Swapping side chains on a minibinder for a lactoylglutathione lyase family enzyme

The target is a catechol 2,3-dioxygenase-like lactoylglutathione lyase family enzyme from Actinomycetes.

Target sequence: MATWFSYEYSTDIAATRHFYGELVGLEQVWDTADDIAFVHDCVQLTFHRVDSVEQPDDWAHQPGWADGQLPDAPATRPVRSVSIALPPAAFRDAVARLRAAGVKTLRPEPFWVGYWSFVVQDPNRLTVELTDPNSPPP

Starting binder: SHKKILEKMGVNKNVVLYINYKEVETEDGIYQLQKAYDKKDDKAKFVLYKDGKKIKVYTLEELIKELQ

Structure prediction before any mutation:
């Protein structure tokens, strides 16, 4: 049963279906012309169709993705992001599919930030972090 | 203990891995929880703020323990 719900918006449900269902590999729980939903572990991610999505021109700058110091003050949060933890094999396979599809990535390869991280942009300009918290450091 | 505030944010031991940022406004103030990388310790950390001031830093394991 999902205990975390993320509600997002999409201008292209078909592209969203492909990104999360095929490239990332999440289980799709429904799909209509107006919205689509995926589950993974205890998380449900739902996208509602809209005509436009307000997103910054740049990535959601979460300190844990690129920085290496604990901030004294919390970051400003104008940009939405989601984090999806995957088992090691699923992480590697998703990274391979996302790279082969040419999706926009923060860095070309997975990177270490206390866990393995791979940060991509979905079709809705949402920042998506894939993580592997169970593989050893480099 | 910050367990009650964390629970008000919707943070529980099952979802910690999926959290980048959470916040809640209470009578007592605005609380924020933010994931960050501590390169010095080579660990992901979760930083808890009250009204913009750091009040606690957790490792993943410590945060899970706090929520038990």
């Amino acid at each position: 049963m999902a205990t975390w719900f993320s509600y997002e918006y999409s201008t292209d449900i078909a592209a969203t279906r492909h990104f999360y269902g095929e490239l990332v590999g999440l289980e799709q729980v429904w799909d209509t012309a107006d919205d689509i939903a995926f589950v993974h572990d205890c998380v449900q991610l739902t996208f509602h169709r809209v005509d436009s999505v307000e997103q910054p021109d740049d990535w959601a700058h979460q300190p844990g993705w690129a920085d290496g110091q604990l901030p004294d003050a919390p970051a400003t949060r104008p940009v939405r992001s989601v984090s999806i933890a995957l088992p090691p094999a699923a992480f590697r396979d998703a990274v391979a599919r996302l790279r082969a599809a040419g999706v926009k990535t923060l860095r070309p390869e997975p990177f270490w930030v206390g866990y393995w991280s791979f940060v991509v942009q979905d079709p809705n300009r949402l920042t998506v972090e894939l993580t592997d918290p169970n593989s050893p450091p480099p | 203990s910050h367990k009650k505030i964390l629970e008000k944010m919707g943070v529980n031991k099952n979802v910690v891995l999926y959290i980048n940022y959470k916040e809640v406004e209470t009578e007592d103030g605005i609380y924020q929880l933010q994931k960050a990388y501590d390169k010095k310790d080579d660990k992901a950390k979760f930083v808890l703020y009250k009204d913009g001031k750091k009040i606690k830093v957790y490792t993943l394991e410590e945060l899970i323990k706090e929520l038990q």

Every structure and outcome here comes from computation, and no affinity has been measured.

What does N12D/Y18K do to the starting binder, our first template? Both positions lie in a loop, where N12 grazes target T3 and Y18 hydrogen-bonds to target D41 while resting against C42, V43, I84 and A85.

Predicted affinity decreases, and the template stays. D12 remains peripheral, while K18 forms a salt bridge with target D41 and keeps V43 but loses the other packing. A charge pair may be poor compensation for a broad ring, although the swaps are not tested separately.

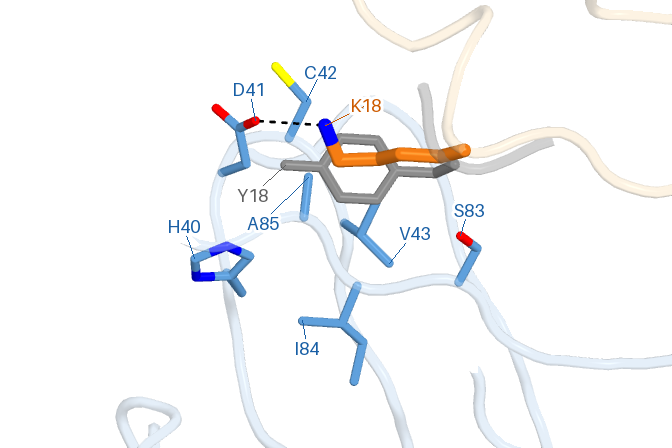
Y18K near target D41, C42 and V43, with the old side chain gray, the new one orange and target residues blue. The close-ups each come from a single predicted structure, whose polar contacts are dashed; the text follows the consensus of the predictions, so the two can differ.

In the binder's first strand, K22 lies against target W4. How does K22R fare?

The calculation favors this mutant, which becomes the template. R22 has no lasting contact with the target, but binder K35 gains a backbone hydrogen bond to target Q62, and binder A36 meets target G64. The benefit may therefore come indirectly, from how the second strand settles.

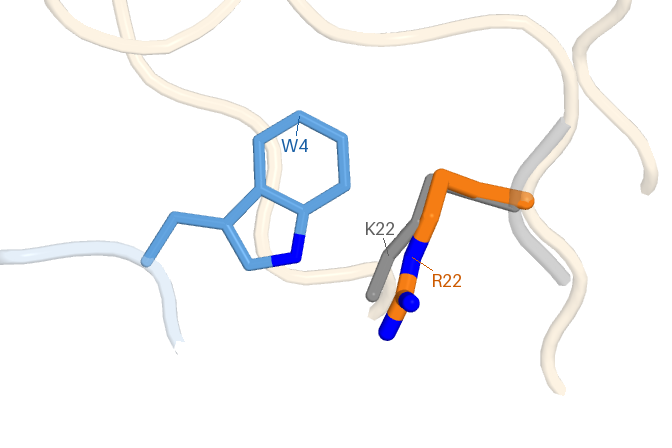
K22R beside target W4.

Binder K45, in the third strand, leans on target L70. What follows from K45S?

A large predicted loss follows, so K45 is kept. Serine hardly reaches target L70. Binder K35 picks up a hydrogen bond to target S83, but the second strand loses its backbone bonds to target Q62 and Q69 and its contact with G64. Lysine's long hydrocarbon stem probably supplies packing that helps seat the sheet.

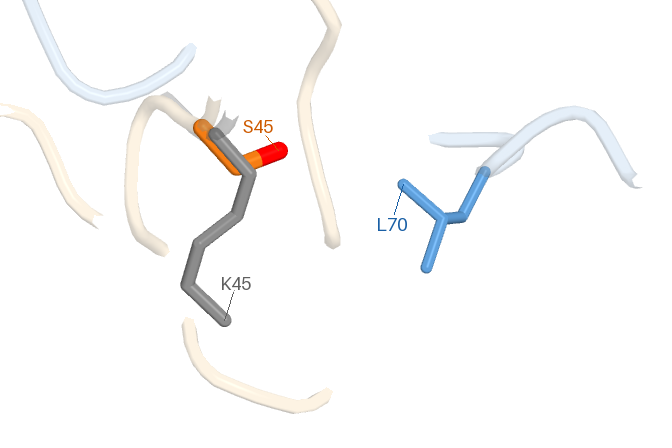
K45S beside target L70.

In the second strand, binder K35 bonds to target Q62 and Y115 and pairs with E129, while binder D38 touches target L70. What is the effect of K35R/D38S?

The modelled interface deteriorates, and neither swap is retained. R35 holds target Y115 and E129 and bonds to S83 in place of Q62. S38 still touches target L70, but binder A36 and V57 lose their packing. A shift of the sheet is plausible, and either swap could cause it.

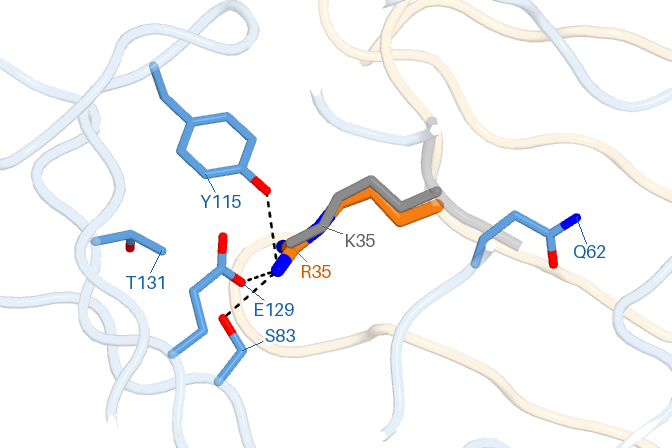
K35R among target Q62, S83, Y115 and E129.

Y37, also in the binder's second strand, contacts target G68, V113 and G114 and makes backbone hydrogen bonds with W65 and Q69. What happens with Y37M?

The swap is predicted to be neutral, leaving the template as it is. M37 gives up those backbone bonds and lies against target G64, W65 and V113, while binder N20 gains hydrogen bonds to target S81 and S83. Gains and losses appear to cancel.

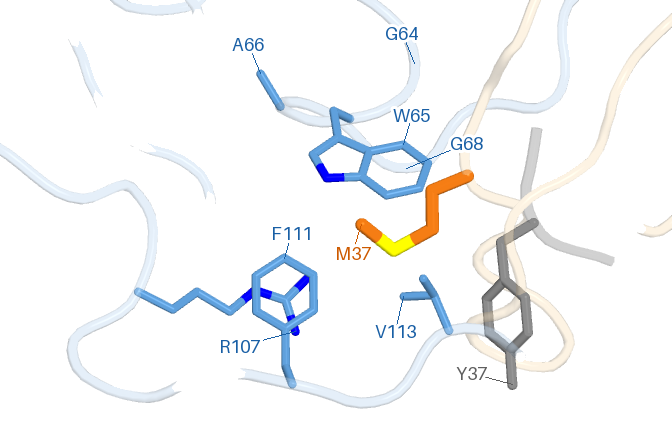
Y37M with target G64, W65, G68 and V113.

How does the binder loop respond to Y18W, given that tyrosine bonds to target D41 and covers C42, V43, I84 and A85?

The mutant is disfavored by the calculation and set aside. W18 contacts target H40, V43, S83 and I84, with no bond to D41. Together with the lysine mutant, this suggests that the site prefers tyrosine's combination of a moderately sized ring and a polar tip.

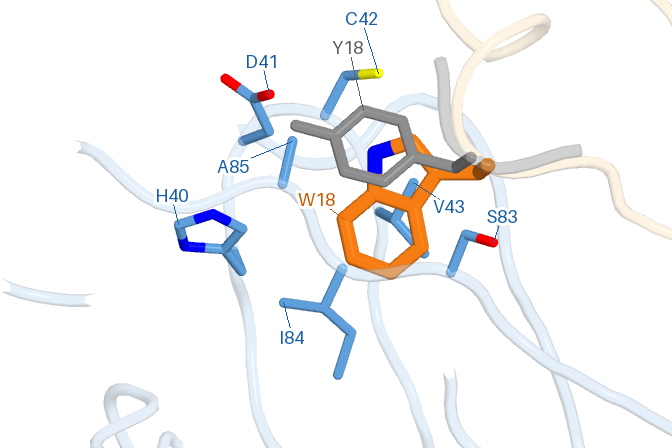
Y18W with target H40, D41, V43, S83 and I84.

Binder R22 has no stable partner on the target, while Y49 in the third strand bonds to the backbone of target P71 and rests on A73 and P74. What comes of R22K/Y49F?

Predicted affinity increases, making this the new template. K22 returns to target W4, and F49 lies along target P71, D72, A73 and P74. Binder V47 now touches target P71, and binder K54 bonds to that proline's backbone. Because R22K restores the original residue, the advance over the starting binder belongs to Y49F. Shedding the hydroxyl may let the ring fit this proline-rich loop more closely.

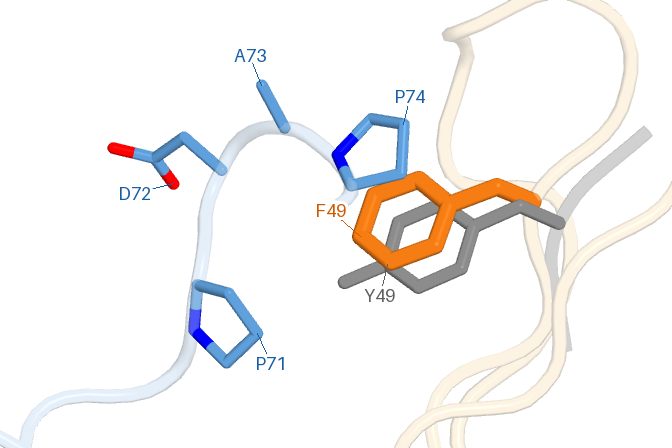
Y49F along target P71, D72, A73 and P74.

What about E23D/V47P? E23 in the binder's first strand only brushes target P78, and V47 in the third sits against target P71.

The calculation strongly disfavors the pair, and it is dropped. No reliable bound arrangement emerges, so there are no new contacts to read. Proline lacks the amide hydrogen used in strand pairing and may disrupt the sheet, though E23D cannot be excluded.

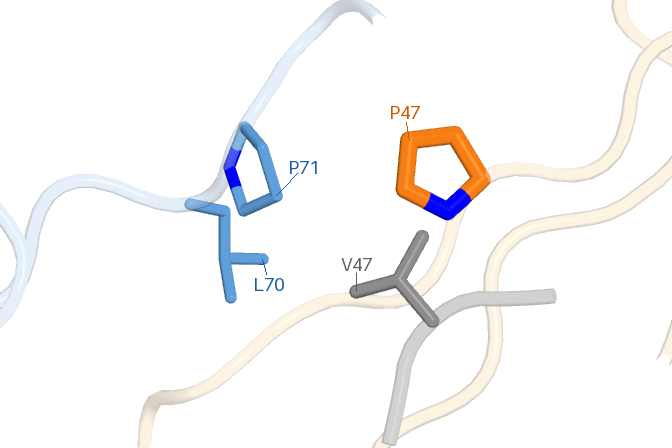
V47P overlaid on the template's pose, near target L70 and P71.

The binder's F49 spans target P71 through P74. How does F49M compare?

It brings a predicted loss, so phenylalanine stays. Methionine still meets target P71, A73 and P74 but leaves D72, and binder Q34 loses its bond to target Q62. A flat, rigid ring probably covers this loop better than a flexible chain.

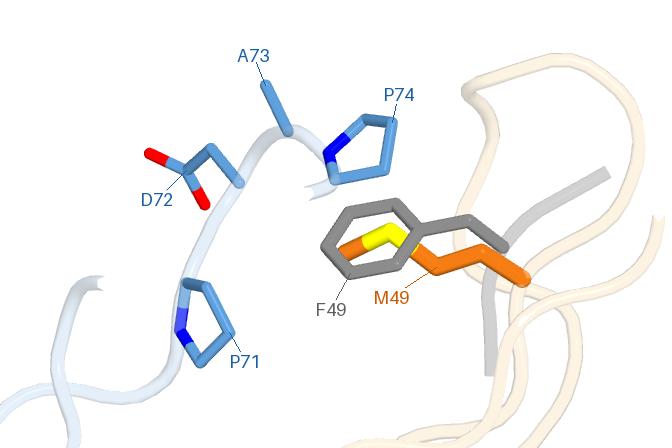
F49M along target P71, D72, A73 and P74.

D42, in the binder's third strand, hydrogen-bonds to target W112. What does D42Q change?

The swap is predicted to be deleterious and is not carried forward. Q42 only skims target W112, V113 and G114, while binder K35 and Y37 lose some packing. The short carboxylate may be better placed to accept a hydrogen bond from the indole.

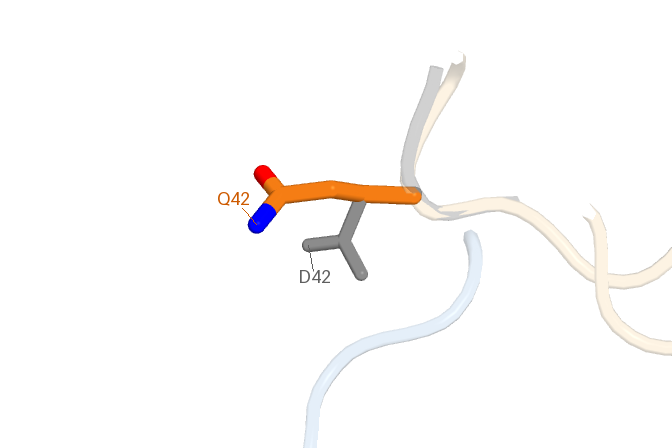
D42Q with the earlier binder overlaid on the new pose, and no target residue near enough to draw.

From the second strand, binder Q34 hydrogen-bonds to target Q62 and the backbone of A75. What is the result of Q34W?

The modelled interface improves, and the mutant takes over as template. W34 nestles among target H61, Q62, P71, P74, A75 and V79 and bonds to the backbone of A73. Binder Y21 also gains packing against target A75. The indole seems to fill a hollow between target loops while still offering a hydrogen-bond donor.

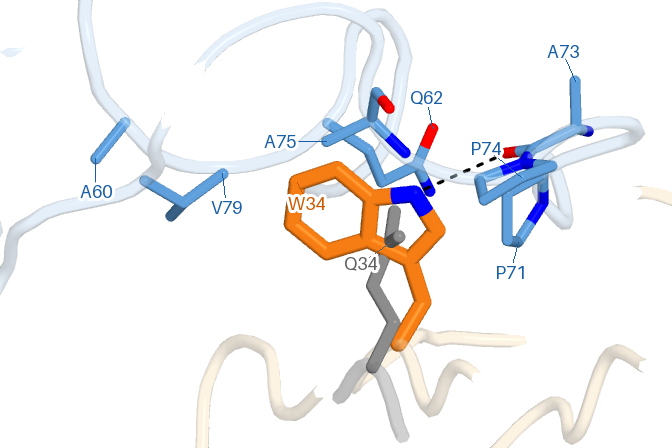
Q34W among target Q62, P71, A73, P74, A75 and V79.

Binder A36 in the second strand touches target P71, and binder K45 in the third touches target L70. How does A36D/K45I turn out?

Predicted affinity decreases sharply, and the template is unchanged. The mutant cannot be placed on the target with any certainty. Burying a charge beside target P71 could be costly, as could replacing lysine's long stem with a branched side chain, but the effects cannot be separated.

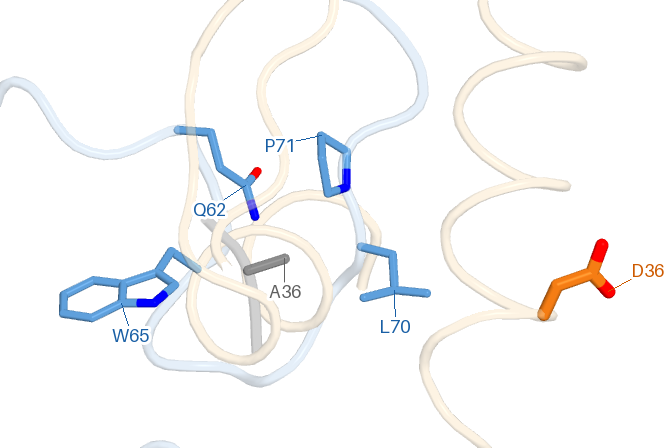
A36D overlaid on the template's pose, near target Q62, W65, L70 and P71.

In the binder loop, N20 contacts target H61 and hydrogen-bonds to S81, while nearby binder K22 now only grazes target W4. Where does N20R/K22F lead?

It leads to a large predicted loss and is discarded. R20 turns to target W65 and E129, F22 remains marginal at target W4, and binder Y21 loses its packing with target A75 and V79. Arginine may be too long for asparagine's niche, though K22F could contribute.

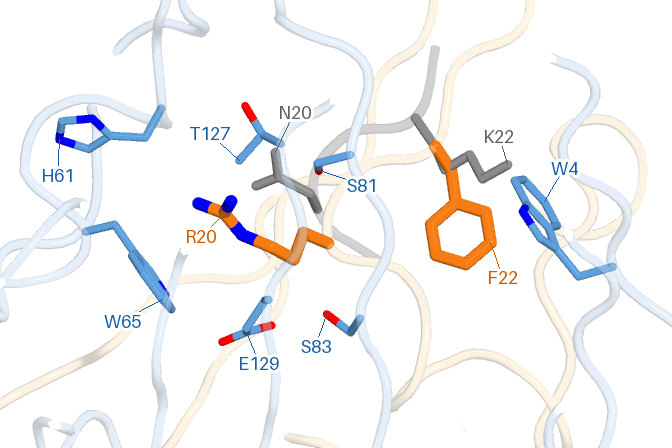
N20R/K22F with target W4, H61, W65, S81 and E129.

What if the same asparagine, with its contacts to target H61 and S81, is changed alone by N20A?

The modelled interface deteriorates badly, so N20 remains. Alanine makes only faint contact with target S81 and S83. Binder Y21 again loses packing with target A75, and binder W34 parts from target H61. Both mutants at this position suggest that a compact polar side chain helps position its neighbors.

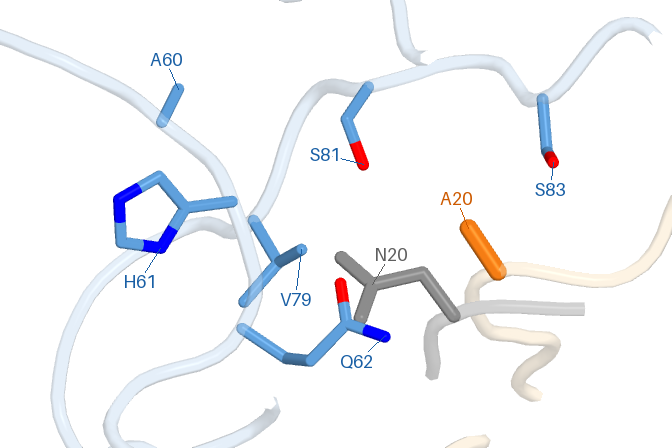
N20A with target H61, S81 and S83.

K39, in the loop after the binder's second strand, lies against target G68, and their backbones share a hydrogen bond. What does K39I do?

It is predicted to be strongly deleterious and is left behind. With no dependable model of the complex, contacts cannot explain the result. One possibility is that isoleucine, branching close to the backbone, resists the loop shape needed to meet target G68.

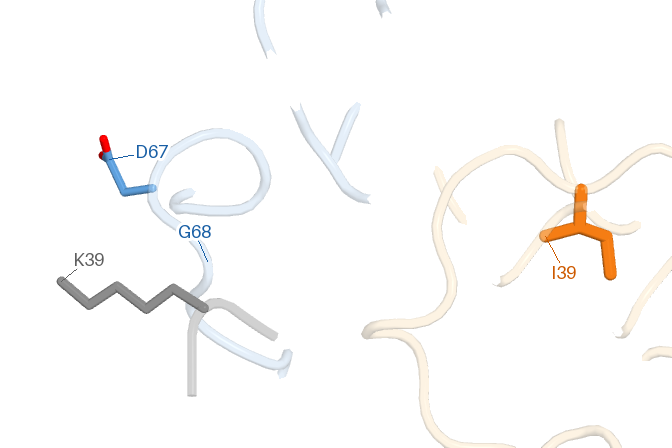
K39I overlaid on the template's pose, near target D67 and G68.

In the current template, Y37 contacts target G68, W112, V113 and G114. How is Y37F received?

The calculation disfavors it, and tyrosine is retained. F37 touches target W65 and V113, while binder N20 and W34 both lose target H61. Methionine also lacks a hydroxyl and is neutral in an earlier template, so the cost may reflect how the rigid ring resettles here more than a strict need for that group.

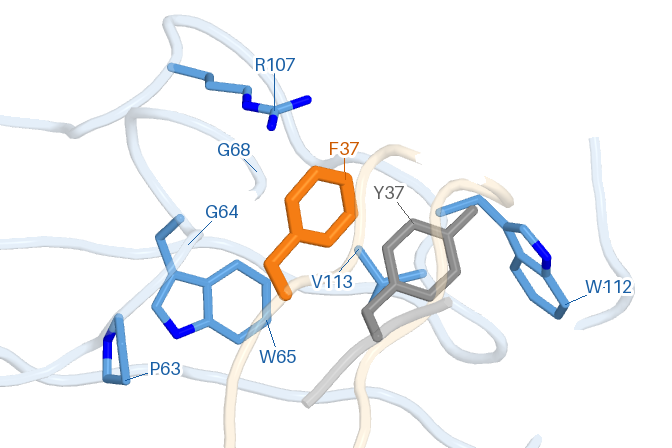
Y37F with target W65, G68, W112 and V113.

Y21, in the binder's first strand, covers target P74, A75 and V79 and bonds to the A75 backbone. Binder G52, in a loop, sits at the fringe of target D72 and P74. What is the verdict on Y21F/G52S?

The predicted loss is large, and the template stands. F21 loses the hydrogen bond and target P74, S52 stays peripheral, and binder W34 loses target H61 and P74. The hydroxyl may anchor this cluster, but replacing a loop glycine could also strain the binder.

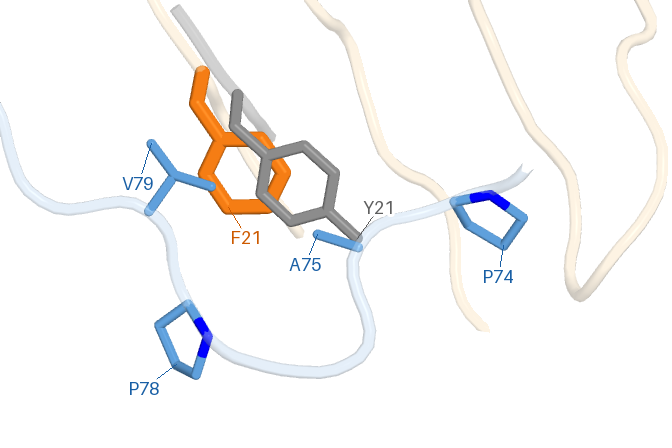
Y21F with target P74, A75, P78 and V79.

The binder's loop residue V15 rests on target W4. What happens on trimming it with V15A?

Predicted affinity decreases, so valine stays. A15 leaves target W4 and only brushes C42. Binder I19 takes up contact with target W4, apparently without making up for valine's nonpolar bulk.

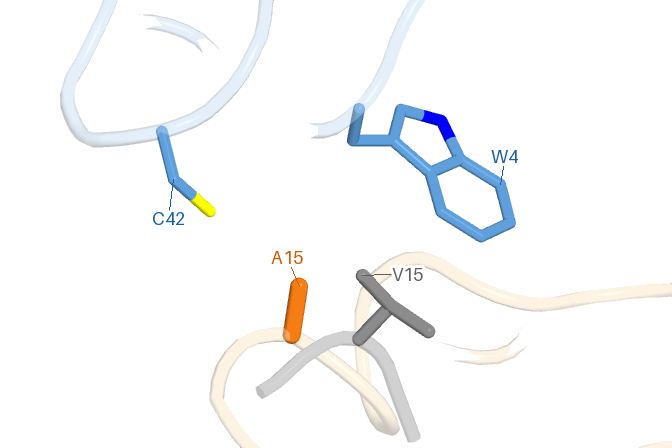
V15A near target W4 and C42.

Q32, in the binder's second strand, lies against target P74. How does Q32I perform?

The modelled interface deteriorates, and the swap is not adopted. I32 still touches target P74, but binder W34 loses target H61 and Q62. The branched side chain may nudge the nearby tryptophan out of its seat.

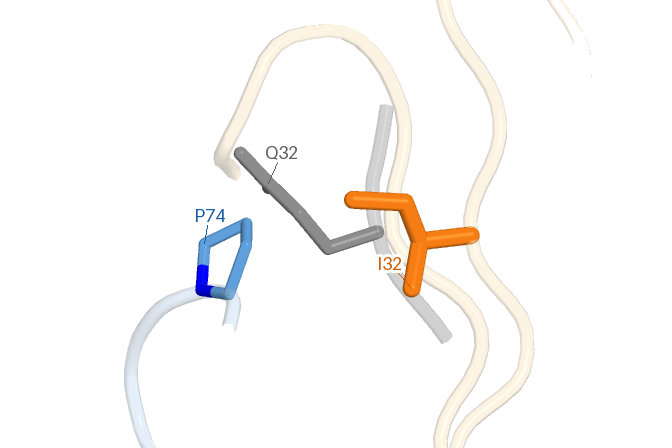
Q32I beside target P74.

The best design overall is the starting binder with Q34W/Y49F. The calculation favors it over the start by a wide margin and models its interface with confidence.

Final binder: SHKKILEKMGVNKNVVLYINYKEVETEDGIYQLWKAYDKKDDKAKFVLFKDGKKIKVYTLEELIKELQ

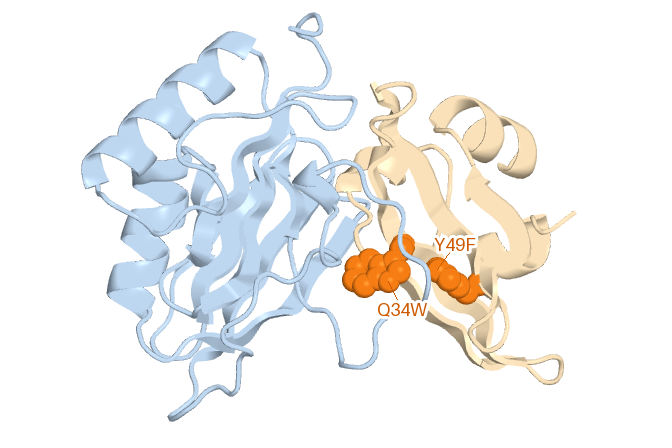
The whole final complex, with the target pale blue, the binder pale orange and the Q34W/Y49F side chains as orange spheres.

The predictions favor a binder that surrounds the target's P71 to A75 loop with aromatic rings: tryptophan at 34, phenylalanine at 49 and probably tyrosine at 21. Along the neighboring stretch, they favor a long side chain at binder 45 against target L70, and the backbone bond from binder K39 to target G68. Binder A36 and V47 supply small nonpolar contacts to target P71, though both are varied only in double mutants.

Elsewhere, the preferred binder keeps V15 against target W4, Y18 at target D41, N20 at target S81, Q32 at target P74 and D42 near target W112, with its K35 paired to target E129. Binder position 37 accepts methionine in one template but prefers tyrosine to phenylalanine in another. The calculations argue against shortening binder residues 15, 20 or 45, enlarging the ring at 18, or placing isoleucine at 32 or 39. More tentatively, they warn against proline in the binder's third strand and a negative charge facing target P71.